Q: The target is phosphoglycerate mutase family 5 from Streptococcus, possibly just one domain: MQATPALREWNLGKLEGAKISTISAIYPQQMDAFRHNLARFQNEIFDAESVYETTKRTCDFIKSLKGKELDTVLIVGHGANLTASIRTLLGYETGELRKNGGLDNASVTILTTDDFEHYHLDTWNDTSYMED

The starting binder is an antibody Fv: VH: DVQLVESGGGLVQPGGSRKLSCAASGFKISNYNTHWVRQAPEMGLEWVAYIRPTDDVTYYGDTVKGRFTISRDNPKNTLFLQMTSLRSEDTAMYYCARDGRNYAFYGNVLGYWGQGTSVTVSS VL: NIMLTQSPSSLAVSAGERVTMSCKSTQSVLDSGFNKNALAWYQQKPGQSPKLLIYWASDRHSGVPDRFTGSGSGTDFTLTINSVQPEDLAVYYCHQNFDGRTFGGGTKLEIK

Computed backbone of the complex, before any changes:
């Protein structure tokens, strides 16, 4: 088992621990952008990581596994980061990274790849193992 | 060497249907977003549709939504555009194109284009 | 929907001259997630399919001569050809893919 800072949660700056009603009252358009369209989210207002910074560090880590003769890898991480990073690997545009919500806690997502550049989504956000 | 070759164009009557094909070589169509873009005679470019290979999500331009369907056959490495309810304003050269899929690096721009196939809608 | 207006619609210059052409959008095309403008330039020579020149407003695509320079941000963009060559005779299109996908109307460049 290896730990890496590349898999740490998205640093949301001033949004962390903030009262949602207060932030939404001051920055209604930005909270809408953060929830539904990250291409319009201005992270610097909140001293947060950008979409690029968050996804780059996670995707670079995943791609660094190429050539290590691994067959199956379990990656454990945080929902906001992994939602955006996995969809980036799957070729989503910035505005689509948070469409229809993100990964649930303790969910399982399975990707396959032959070259660490092109990925196929086999399973997304599966929690069915918890219901039986 | 990346190549895209369109076919299936020709003369069609208004209200008719036609299916265009784009044979790809030098890459797997299952790995990249692929697009249709058209150009009416003596006119500019108009984006028509694309399909994302990882989840088969499709997108259409407003002028063709509901009438055109983009699809693909991965074993044959071929992209299709099924056109129905054709109108005279659909007369154009139809190009297929591939984007980079890596938005962060390329912004999903159309780096490779075919030579086009002509569709004429006329009675 | 974001519309792109290119100007001028056409121009003619002598080989060796500097050319600038404009692309203006009705809304910002800045992708704040990547801090990059989702604006590209394509060249279409007579009888040919389009060819990518510039992406992210200012990044030159592989194999494109360095006389082609893209600049601008937000809503105002410029393509500059520093020393026009005879083979640059073409129509130039700007294209945005920030929200939807739209092309500008084109600028036709002729060489005297």

How does it sit?

A: All structures and binding effects here are computed, not measured. Binder residues are marked HC or LC, numbered sequentially along each chain. HC CDR1 touches target His118, while HC CDR2 meets target Leu90, Tyr92 and Glu96. LC CDR1 lies against target Ala39, Tyr52 and Thr94. In CDR3, LC Asp99 and LC Arg101 form salt bridges with target Arg40 and Glu93, respectively.

Q: What does LC G33L do in CDR1?

A: Computed binding goes down sharply. LC Gly33 makes a backbone hydrogen bond with target Tyr52, whereas the mutant has no reliable pose. Leucine probably crowds this close approach or disfavors the loop's shape.

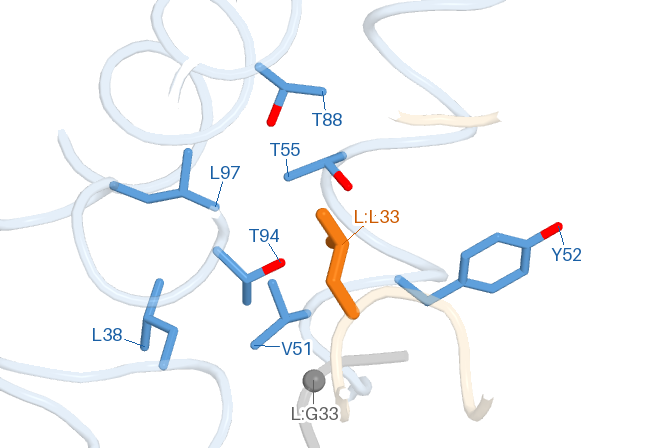
LC G33L near target Val51, Tyr52 and Thr94, with the old side chain gray, the new one orange and target residues blue. Here and below, any dashes link polar atoms that lie close in one sampled model; the text goes by what most predictions agree on, which may be fewer bonds.

Q: And HC T54S, in CDR2?

A: It is predicted to boost binding. Threonine only rests against target Leu90. Serine keeps that contact and adds hydrogen bonds to target His120 and the backbones of Leu90 and Leu121, while HC Asp55 gains contact with target Leu121. Dropping the methyl seems to let the loop settle against the target's strand. This becomes the parent sequence.

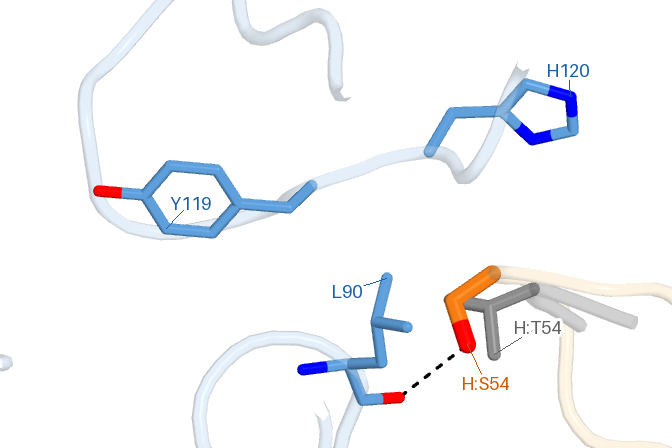
HC T54S beside target Leu90, Tyr119 and His120.

Q: What about reversing a CDR3 charge with LC R101D?

A: That ranks worse than the parent sequence. The salt bridge to target Glu93 disappears, as does the one between LC Asp99 and target Arg40. Aspartate is short and probably repelled by the glutamate, so arginine stays.

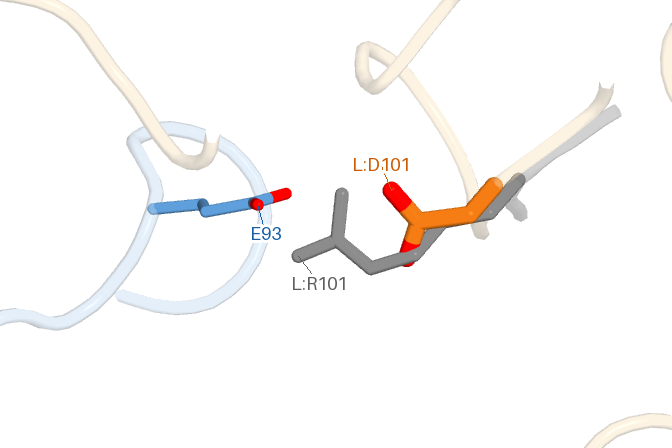
LC R101D with target Glu93.

Q: How does HC S54V fare?

A: Computed binding goes down. Valine touches target Leu90 and Tyr92, but serine's hydrogen bonds are gone, along with the contact between HC Asp55 and target Leu121. Valine and threonine both branch near the backbone, suggesting that this spot prefers a slimmer residue. Serine stays.

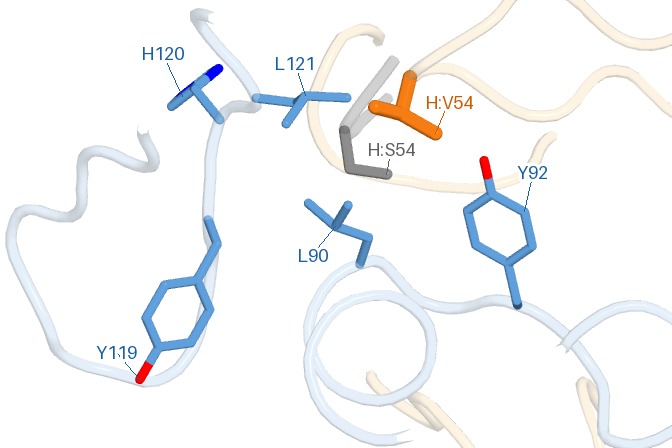
HC S54V among target Leu90, Tyr92, His120 and Leu121.

Q: And next door, HC P53A?

A: This is computed to be favorable and joins the parent sequence. Either residue only grazes target His120, so contacts don't explain the gain. Removing proline's ring may let CDR2 relax.

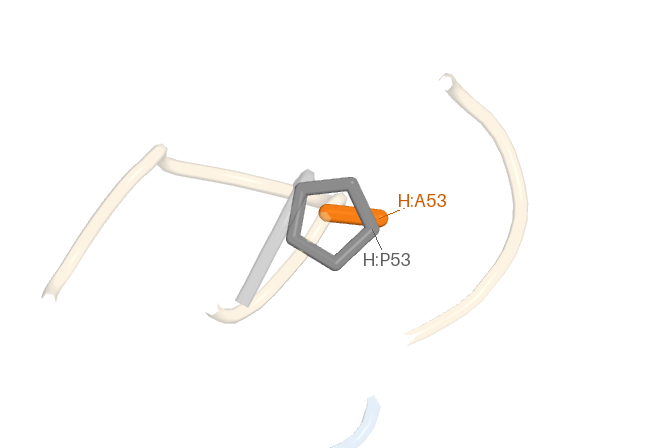
HC P53A, with no target residue close enough to draw.

Q: What happens with HC R52L/S54R plus LC L30F?

A: The mutant ranks far worse and is dropped. In the parent sequence, HC Arg52 hydrogen-bonds to target Tyr92 and pairs with Glu96, HC Ser54 bonds to the target backbone, and LC Leu30 brushes target Ala39. The mutant yields no dependable pose. Lost polar contacts and added bulk are plausible causes, but no single mutation can be blamed.

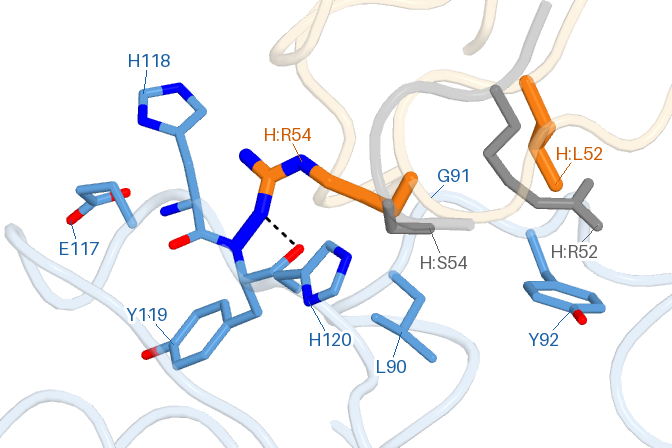
HC R52L/S54R near target Leu90, Tyr92 and His120.

Q: How about HC F105E with LC F34V/F98L?

A: Computed binding goes up, making this the parent sequence. HC position 105, in CDR3, has no lasting target contact either way. LC Val34 keeps phenylalanine's contact with target Tyr52 but loses Thr94, and LC Leu98 only skims target Ala39 and Arg40, where phenylalanine packed.

Elsewhere, HC Arg101 gains contact with target His118, and HC Tyr103 with target Glu93. The LC Ser28 backbone bonds to target Arg40, which loses its salt bridge with LC Asp99. Shedding aromatic bulk may let the loops resettle, but the credit belongs to the set.

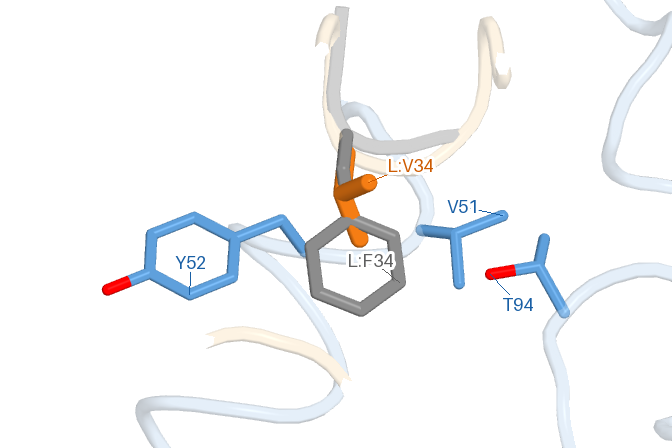
LC F34V beside target Val51, Tyr52 and Thr94.

Q: Does HC Y50F, in CDR2, change anything?

A: It ranks about the same, so the parent sequence stands. Neither ring steadily touches the target, and the hydroxyl appears dispensable.

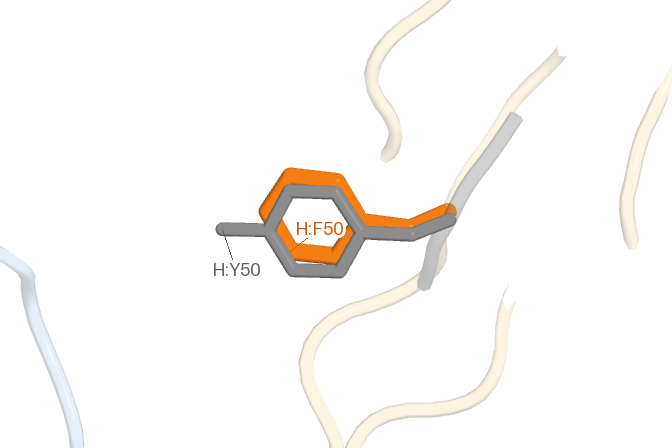
HC Y50F, with no target residue within drawing range.

Q: And HC S30T, in CDR1?

A: Predicted binding is essentially unchanged, and serine is kept. Both residues hydrogen-bond to target His120 through their own backbone, which may be why an added methyl matters little.

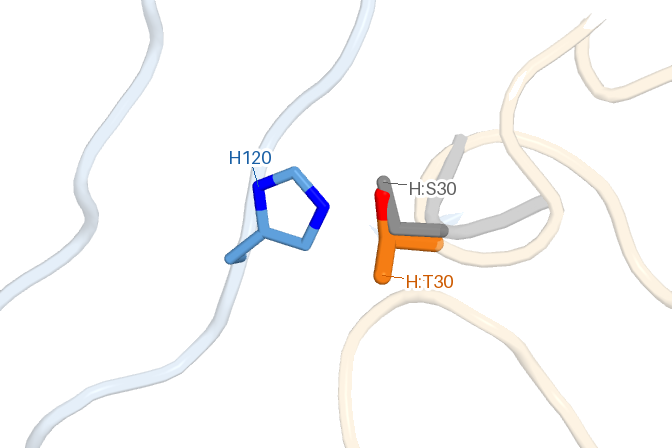
HC S30T with target His120.

Q: What does HC V109A do in CDR3?

A: It is predicted to diminish binding and is not kept. Neither residue holds a target contact, but the loop's contacts shift. HC Tyr103 leaves target Glu93 for Tyr52 and Thr88, HC Ala104 loses target Tyr52, and HC Arg101 bonds to the target Glu117 backbone. Valine may brace the loop from within.

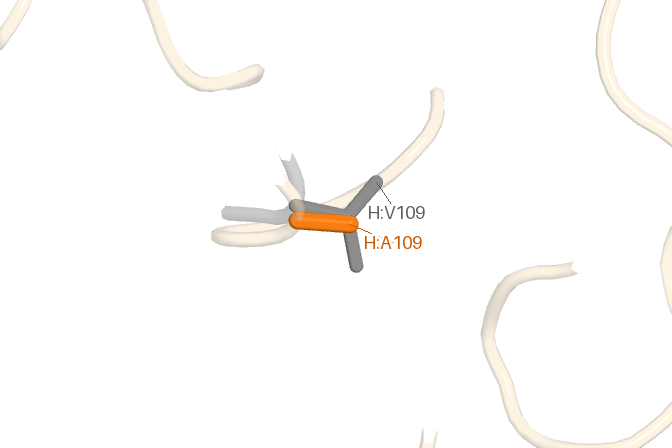
HC V109A, with no target residue near enough to show.

Q: What about HC N102P in the same loop?

A: It is computed to be neutral, so asparagine remains. A glancing contact with target Lys63 goes, and HC Arg101 trades contact with target His118 for a hydrogen bond to the Glu117 backbone. These changes may offset each other.

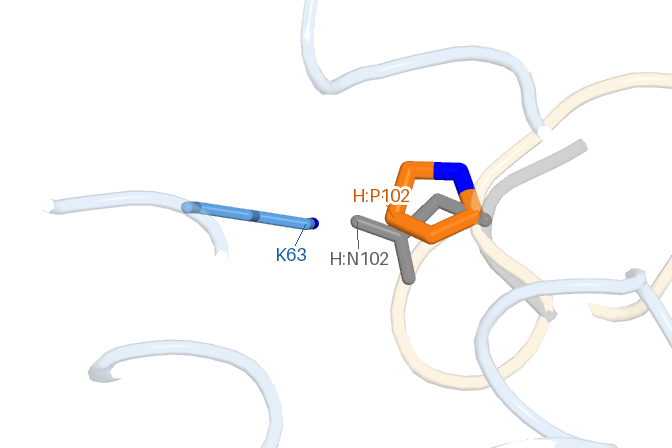
HC N102P near target Lys63.

Q: And removing a CDR3 charge with HC D99Q?

A: The ranking hardly moves, and the parent sequence stays. Neither side chain engages the target consistently, so this charge seems unimportant to the interface.

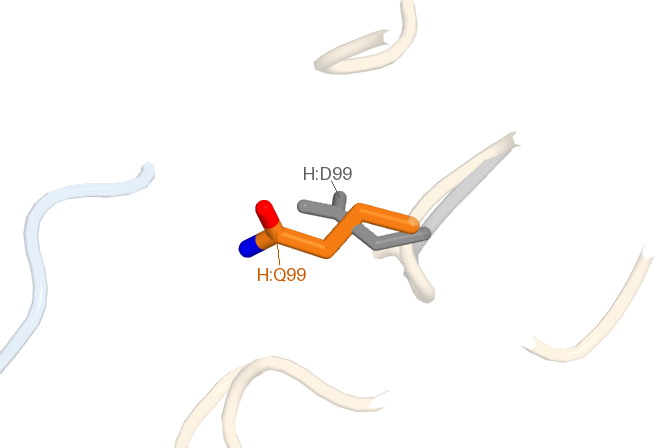
HC D99Q, with no target residue close enough to appear.

Q: How does HC S30T/Y50F/A104V compare?

A: It ranks level with the parent sequence and is not adopted. HC Thr30 keeps the backbone bond to target His120, and HC Phe50 makes no stable contact. HC Val104 lies against target Tyr52 as alanine did, while LC Val34 loses that ring, perhaps an even exchange.

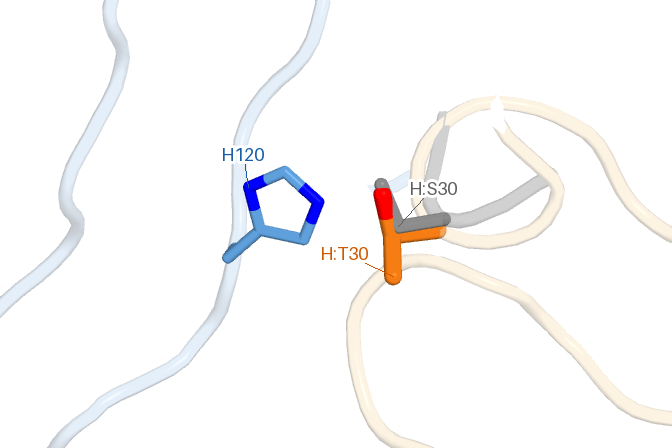
HC S30T beside target His120.

Q: What about HC V109A with LC S32P/V34F?

A: The combination is computed to be unfavorable and is set aside. LC Ser32 hydrogen-bonds to the target Ala39 backbone and touches Arg40. Proline, lacking both hydroxyl and amide hydrogen, instead leans on target Ala39 and Thr94 and makes a backbone bond with Tyr52. LC Phe34 only brushes target Tyr52, where valine packed.

HC Ala109 still has no target contact, and HC Tyr103 and Ala104 again lose target Glu93 and Tyr52, despite new contacts elsewhere. Since HC V109A ranks worse alone, the LC mutations' share is unclear.

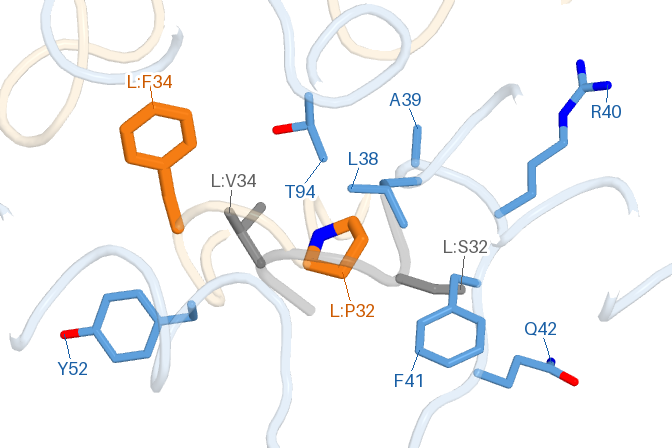
LC S32P/V34F among target Ala39, Arg40, Tyr52 and Thr94.

Q: And HC R52M with LC D31S/G33S?

A: Computed binding goes down steeply. HC Met52 touches target Gly91 and Tyr92 but loses arginine's hydrogen bond to Tyr92. LC Ser31 gives up aspartate's contact with target Ala39 and hydrogen bond to Thr94. LC Ser33 keeps the backbone bond with target Tyr52 and adds contacts with Val51 and Thr94, while HC Tyr32 loses target His118. The lost hydrogen bonds may outweigh the gains, though the mutations' effects cannot be separated.

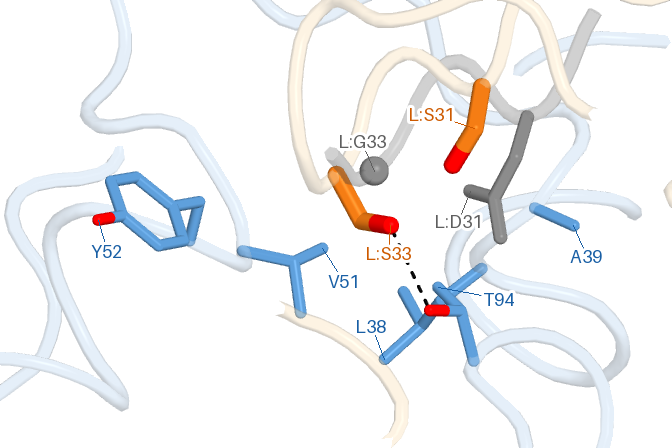
LC D31S/G33S near target Ala39, Val51, Tyr52 and Thr94.

Q: Which design is best overall?

A: The one carrying HC P53A/T54S/F105E and LC F34V/F98L. It ranks far better than the start, with a confidently predicted interface: VH: DVQLVESGGGLVQPGGSRKLSCAASGFKISNYNTHWVRQAPEMGLEWVAYIRASDDVTYYGDTVKGRFTISRDNPKNTLFLQMTSLRSEDTAMYYCARDGRNYAEYGNVLGYWGQGTSVTVSS VL: NIMLTQSPSSLAVSAGERVTMSCKSTQSVLDSGVNKNALAWYQQKPGQSPKLLIYWASDRHSGVPDRFTGSGSGTDFTLTINSVQPEDLAVYYCHQNLDGRTFGGGTKLEIK

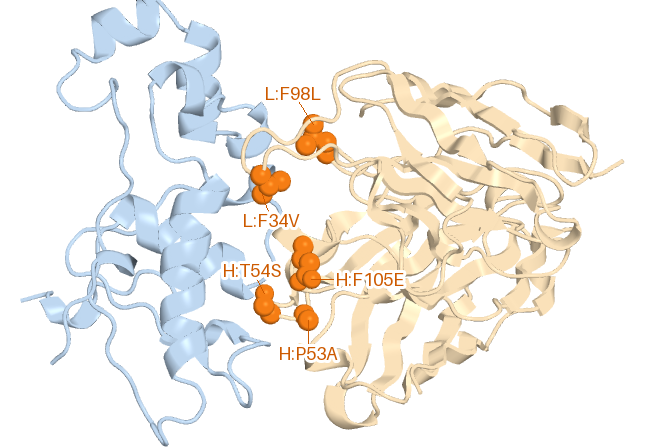
The final complex, with the target pale blue, the binder pale orange and side chains that differ from the start as orange spheres.

Q: What does this target want from a binder?

A: The predictions favor small residues in HC CDR2: alanine at 53 and serine at 54, which bonds to the backbones of target Leu90 and Leu121. They favor LC Arg101 opposite target Glu93, LC Gly33 against target Tyr52, and HC Val109 within CDR3. HC Glu105 with LC Val34 and Leu98 is favored as a set.

The best model also retains hydrogen bonds from HC Arg52 to target Tyr92, HC Tyr32 to His118, HC Tyr59 to Glu96, LC Asp31 to Thr94 and LC Ser32 to Ala39, though none is tested alone. The predictions argue against leucine's bulk at LC 33, branching at HC 54, an acid at LC 101 and shrinking HC 109.